# Designing a minibinder against a Thiolapillus NUDIX protein

The target was a NUDIX domain-containing protein from Thiolapillus sp.

Target sequence: MSTEYVVGFLFSEDLEWVALIRKARPEWQAGLLNGIGGHIENTDESPLHAMRREFKEEAGVYVEDWQHYARLSENGQFTVDFFYASGDLGELRTTTDESIVVIGVNTLDTYKIVENVSWLVPLAVDCLVDGRPGFAEITYPSKNNVLPNPVSSDLTEKIGEVLNNVASSSAASHGERSEGW

Starting minibinder: MRYARELLRQLKEKLGREKYIMAYSYLEYAAEETTDPELKKRIEETMERIKKALGVKKIKFYRRRR

A model of the two together, with the target as the first chain:
């Protein structure tokens, strides 16, 4: 009974550029950039087939090789499957009242974007660079959810500090070689 | 802990918004393994800050094998 969607991010081969779409609807997304996609329909054989169909419909170019890397859901109400791919962005076309916009990945934070795009796009880039695709499963709270706090240097620094503490604990565990703990 | 040390090495080079999900997954594993209650508390507090910064209820991340 959950509503199912697909969203895709197509990157240039050098990963410097990403194709997004300026949303007109639903109202809460109006004017914001998001990935390109739509509803999975009965005639789609899989989420991958839906992704191929939606991208062709919205951006005018057939892209076949999408990598599934994330699934976002809200309490069984809906599910969005996220994909990335890389290729040539030069032939993309606006086909609807929602225009296709190609922007720089490194300047993503200067645009008005759907909030989760702020980490979904960089995560896709990380998966592409790493060569071992990751998969993220994210559950959102109800519609009346807590607004995200801005990413801050304080949180980033705290994460690094705790990661270092964990690394020090693991390095101490190497003392199992007979040094006595 | 060999996997944890390799993951930590990868995450230390790019701490930022895109790494928060990967950091969360590693911290979750570390919290389950540690016997140091003060470290465990710091880990869990950091995990909550990550969820709040991203506006999410639950996070799972893993590298795909298939």
């Amino acid at each position: 009974m959950s509503t199912e969607y697909v969203v895709g991010f197509l990157f240039s081969e050098d990963l410097e550029w990403v194709a997004l779409i300026r949303k007109a609807r639903p109202e809460w997304q109006a004017g914001l950039l998001n990935g390109i996609g739509g509803h999975i329909e009965n005639t789609d054989e899989s989420p991958l087939h839906a992704m191929r169909r939606e991208f062709k419909e919205e951006a005018g170019v057939y892209v076949e090789d999408w990598q599934h890397y994330a699934r976002l859901s809200e309490n069984g109400q809906f599910t969005v499957d996220f994909f990335y791919a890389s290729g040539d962005l030069g032939e993309l076309r606006t086909t609807t009242d929602e225009s296709i916009v190609v922007i720089g990945v490194n300047t993503l934070d200067t645009y008005k974007i759907v909030e989760n795009v702020s980490w979904l796009v960089p995560l896709a880039v990380d998966c592409l660079v790493d060569g071992r695709p990751g998969f993220a499963e994210i559950t959102y709270p109800s519609k009346n959810n807590v607004l995200p706090n801005p990413v801050s240097s304080d949180l980033t620094e705290k994460i690094g500090e705790v990661l270092n503490n964990v690394a020090s604990s693991s390095a101490a565990s190497h003392g199992e070689r007979s040094e006595g703990w | 802990m060999r996997y944890a040390r390799e993951l930590l090495r990868q995450l230390k080079e790019k701490l930022g918004r895109e790494k928060y999900i990967m950091a969360y997954s590693y911290l979750e594993y570390a919290a389950e393994e540690t016997t140091d209650p003060e470290l465990k508390k710091r880990i869990e507090e950091t995990m909550e800050r990550i969820k709040k910064a991203l506006g999410v209820k639950k996070i799972k991340f893993y590298r795909r094998r298939r």

Every structure and binding outcome here came from computation, and none was measured.

## Around the binder's strand

We began with G16A, V56R and R64F, and predicted affinity fell sharply relative to the starting design, our parent. No reliable pose emerged. Binder Val56 had rested against target Ile138 and Tyr140, a greasy spot that may suit arginine poorly, though no swap was tested alone.

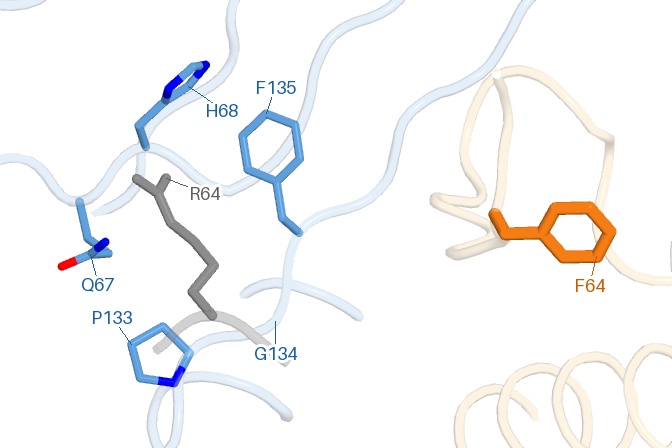
R64F, overlaid on the parent's pose near target His68 and Phe135, with the old side chain gray, the new one orange and target residues blue. The close-ups each come from a single predicted structure, whose polar contacts are dashed; the text goes by what most predictions agree on, which may be fewer bonds.

After R49V, G55L and Y62F, the binder showed a large predicted loss in affinity and could not be placed with confidence. Valine could not keep binder Arg49's salt bridge to target Asp154, and leucine may have strained the loop at Gly55.

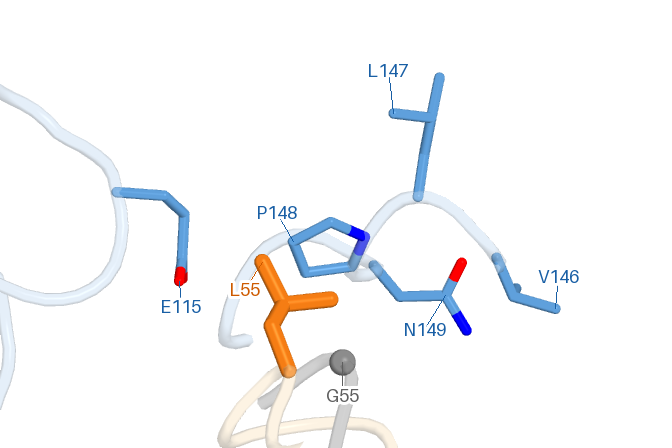
G55L, overlaid on the parent's pose near target Val146, Pro148 and Asn149.

The outcome of E18S and K57E was a predicted gain in binding, giving a new parent. Binder Ser18 still met target Pro122, and binder Glu57 kept the backbone hydrogen bond to target Thr139 while losing its packing there. The contacts did not explain the gain.

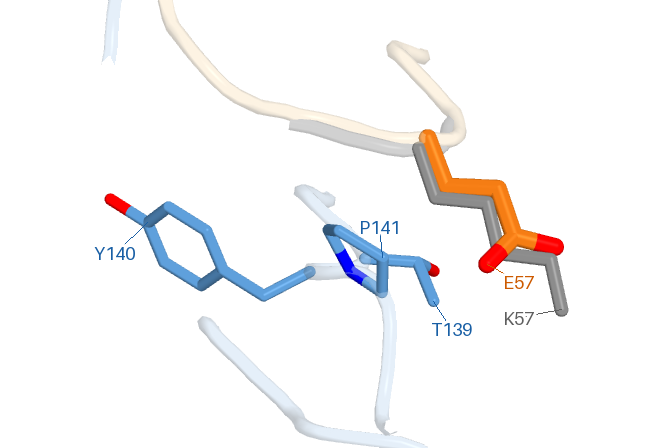
K57E beside target Thr139, Tyr140 and Pro141.

## Along the target's 155–167 helix

Modelled affinity dropped steeply following T46Y, R49W and E57Y, so the parent stayed. Binder position 46 left target Ile159 for Lys158 and Val162, and position 49 lost its salt bridge. The pose shifted, pulling binder Tyr20 off target Ile159, perhaps because the new rings were too bulky.

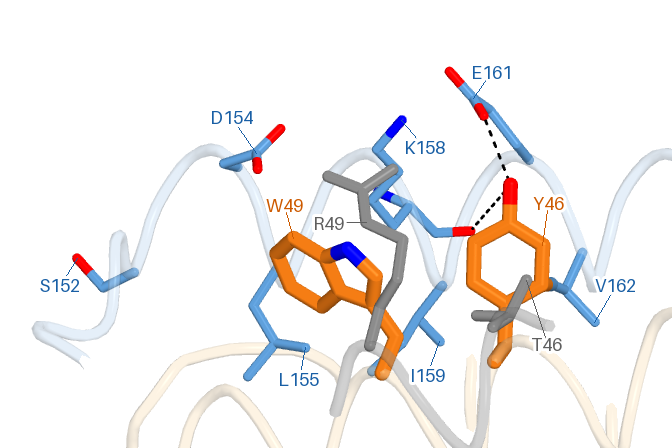
R49W and T46Y near target Asp154, Leu155, Lys158, Ile159 and Val162.

After L7K, L8A and M22N, the binder showed a predicted gain in affinity, and all three were carried forward. Binder position 7 traded target Leu163 for salt bridges with Asp126 and Asp130, while binder Asn22 hydrogen-bonded to the same Asp126. Binder Ala8 settled against target Leu163, Val166 and Ala167, where leucine had made little contact. Matching the aspartates and fitting the helix more closely may both have helped.

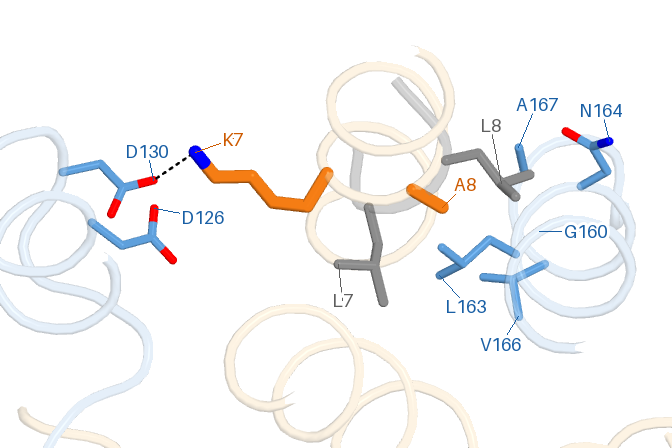
L8A and L7K with target Asp126, Asp130, Leu163 and Val166.

The outcome of L11A, E33D and R66E was a predicted loss of binding, and we kept the parent. None of the new residues held a steady contact. The binder's Glu33 and Arg66 had only grazed the target, so Leu11's lost packing on target Leu163 was the likeliest cause.

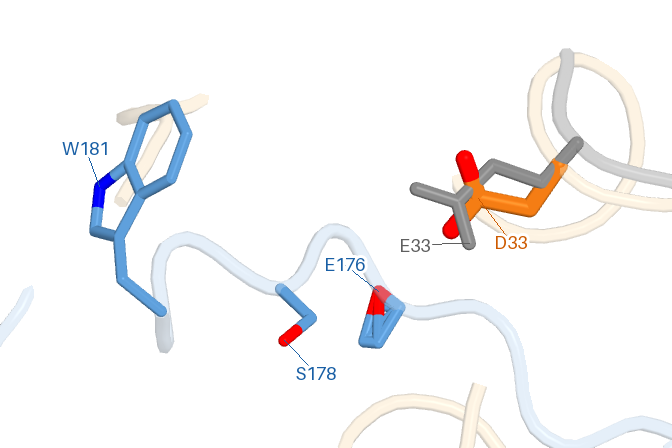
E33D near target Glu176, Ser178 and Trp181.

## The hydrophobic patch and its rim

Computed affinity decreased greatly following Y26N, K52E and I59R, leaving the parent in place. Binder Tyr26 had hydrogen-bonded to target Asp126, and binder Ile59 had lain against target Ile138. A charge at that nonpolar contact was a plausible culprit, but the variant had no trustworthy pose to inspect.

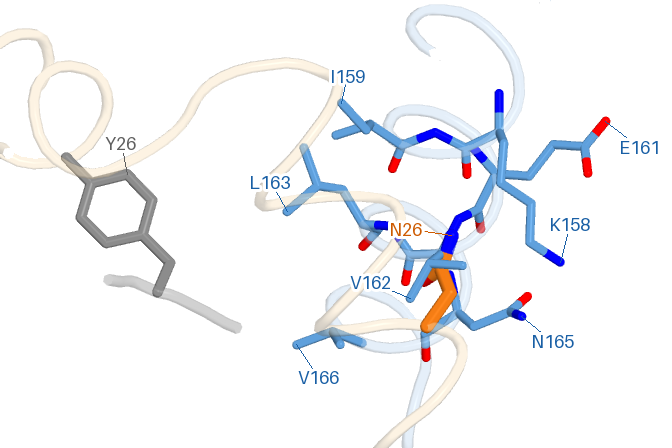
Y26N, overlaid on the parent's pose near target Ile159, Val162 and Leu163.

After I21E, A23M and E33Y, the binder showed a large predicted loss in affinity, with no dependable pose, and the swaps were dropped. Binder Ile21 had nestled against target Trp119 and Leu123. Burying glutamate there would probably cost its bound water and offer little in return.

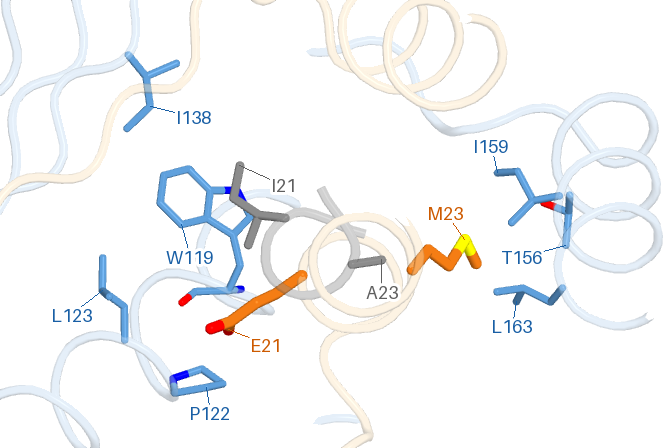
I21E and A23M among target Trp119, Leu123, Ile138, Ile159 and Leu163.

The outcome of K12I and T35E was weaker predicted binding, so neither was kept. Binder Ile12 added target Leu163 to lysine's contact with Asn164, and position 35 stayed clear of the target. However, binder Lys7 lost its bridge to target Asp130, and binder Arg5 left target Val166. The branched side chain may have nudged the first helix.

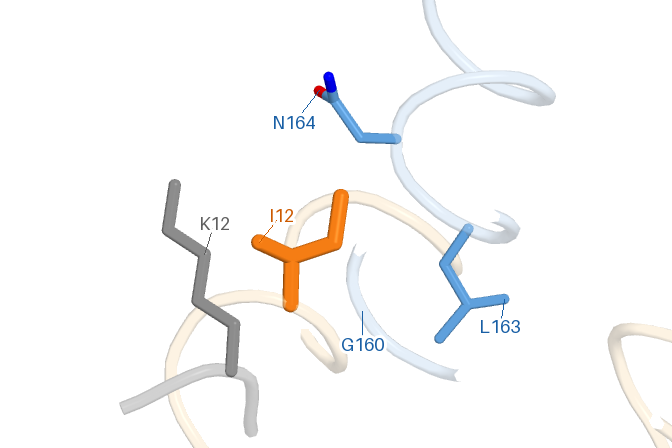
K12I beside target Gly160, Leu163 and Asn164.

Predicted affinity increased following I21L, Y26V and R49E, and this became the parent. Binder Leu21 kept target Trp119 and Leu123 and also reached Ile138. Binder position 49 stayed on target Leu155 but switched its salt bridge from Asp154 to Lys158. Together these apparently outweighed binder position 26 losing its hydrogen bond to target Asp126.

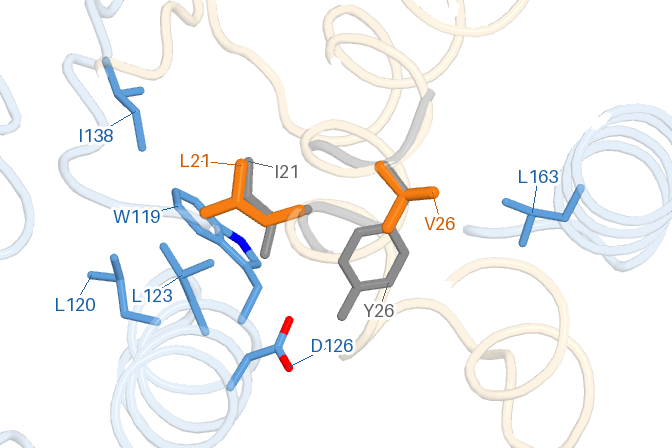
I21L and Y26V with target Trp119, Leu123, Asp126, Ile138 and Leu163.

## The strand and the helix flanks

After T46L, V56Y and E57L, the binder showed a large predicted loss in affinity, and the parent stood. Binder Leu46 spread from target Ile159 onto Lys158 and Val162, Tyr56 kept valine's partners, and Leu57 added packing on target Thr139. Elsewhere, binder Leu39 and Phe61 lost contacts. As with T46Y, extra bulk may have disturbed the fit.

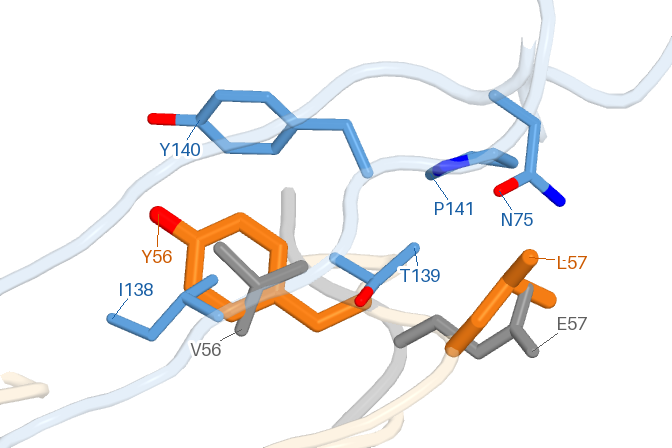
V56Y and E57L along target Ile138, Thr139, Tyr140 and Pro141.

The outcome of S25I, L39I and R64S was a loss of modelled binding, and we discarded them. Binder position 25 remained marginal, while 39 moved from target Asn165 to Trp181. Binder position 64 lost its hydrogen bond to the backbone of target His68, probably beyond serine's reach. The bridge from binder Lys7 to target Asp130 also disappeared.

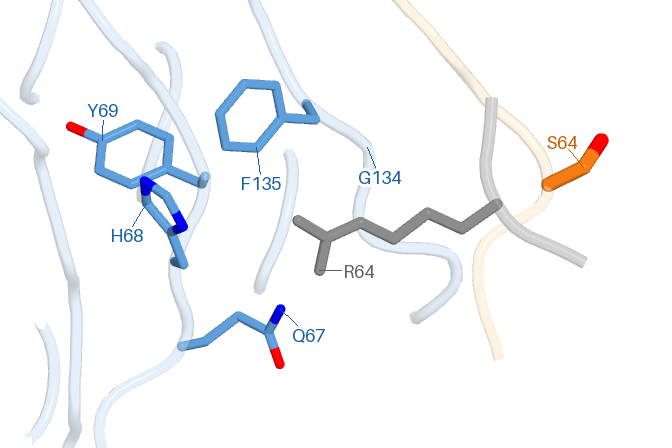
R64S near target His68, Gly134 and Phe135.

Computed affinity rose following A4I, K12A and R42Q, making this the parent. Binder position 12 moved from target Asn164 onto Leu163, while positions 4 and 42 kept their partners. Binder Val26, Leu39 and Val56 gained packing on target Leu163, Val166 and Trp119, respectively. Isoleucine at 12 had also reached Leu163, so alanine's small size may have mattered more than that contact.

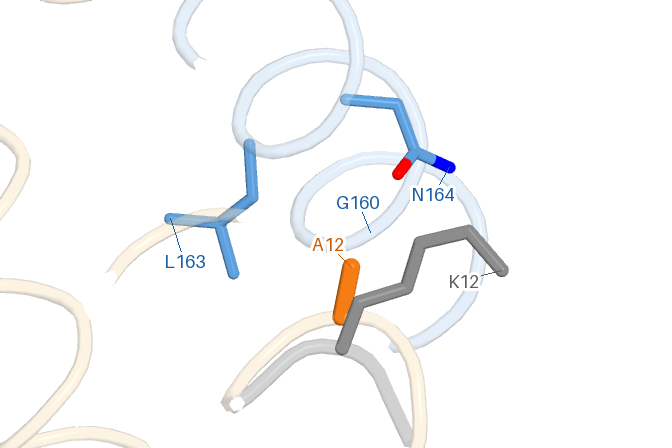
K12A beside target Gly160, Leu163 and Asn164.

## The binder's first helix and adjoining loop

After S18F, Y20A and Q42I, the binder showed a predicted loss in affinity, and the parent was retained. Binder Tyr20 had covered target Leu155, Thr156 and Ile159 and hydrogen-bonded to Thr156, whereas alanine hardly reached the surface. Binder position 42 lost its hydrogen bond to target Asn165. Binder Phe18's new packing on target Leu108, Asp109 and Ser118 evidently did not compensate.

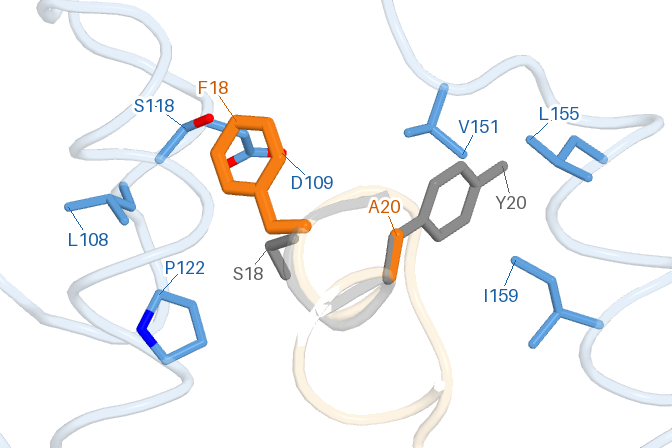
Y20A and S18F with target Leu108, Ser118, Leu155 and Ile159.

The outcome of M1H and L11S was a predicted loss of binding, so the parent stayed. Binder position 1 lost its backbone hydrogen bond to target Glu176. Binder Ser11 met target Leu163, which Leu11 now only brushed, but binder Leu15 lost its hold there. Leucine at 11 may have supported its neighbours, which would also fit L11A.

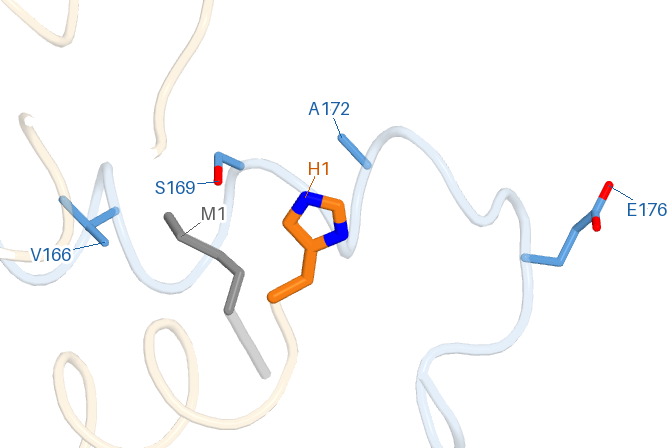
M1H near target Ser169, Ala172 and Glu176.

## What this target wants

The best design came from round 13. It was predicted to bind far better than the start, with a confidently modelled interface.

Final minibinder: MRYIREKARQLAEKLGRSKYLNAYSVLEYAAEETTDPELKKQIEETMEEIKKALGVEKIKFYRRRR

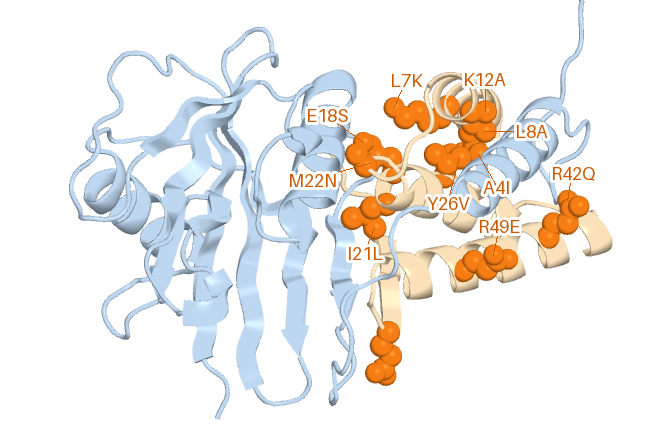
The final complex, with the target pale blue, the binder pale orange and side chains changed from the start as orange spheres.

Because swaps came in groups, these preferences are inferences. The predictions favored a hydrophobic center, with binder Leu21, Val56, Ile59 and Phe61 covering target Trp119, Leu123, Ala136 and Ile138. Beside it, binder residues 57–62 paired through their backbone with the target's 135–139 strand.

Along the target's 155–167 helix, they favored alanine at binder positions 8 and 12, a compact Thr46, and Tyr20 for both packing and hydrogen bonding. Nonpolar side chains at binder positions 15, 27, 43 and 50 covered target Ile159, Leu163 and Val166.

At the rim, they favored matched polar partners: binder Lys7 with target Asp126 and Asp130, binder Asn22 with target Asp126, binder Gln42 with target Asn165, and binder Glu49 with target Lys158.

They disfavored designs that put charges at binder positions 21, 56 or 59, enlarged 46 or 56, or trimmed Leu11, Tyr20 or Arg64. Added contacts alone did not ensure better predicted binding, especially when contacts elsewhere gave way.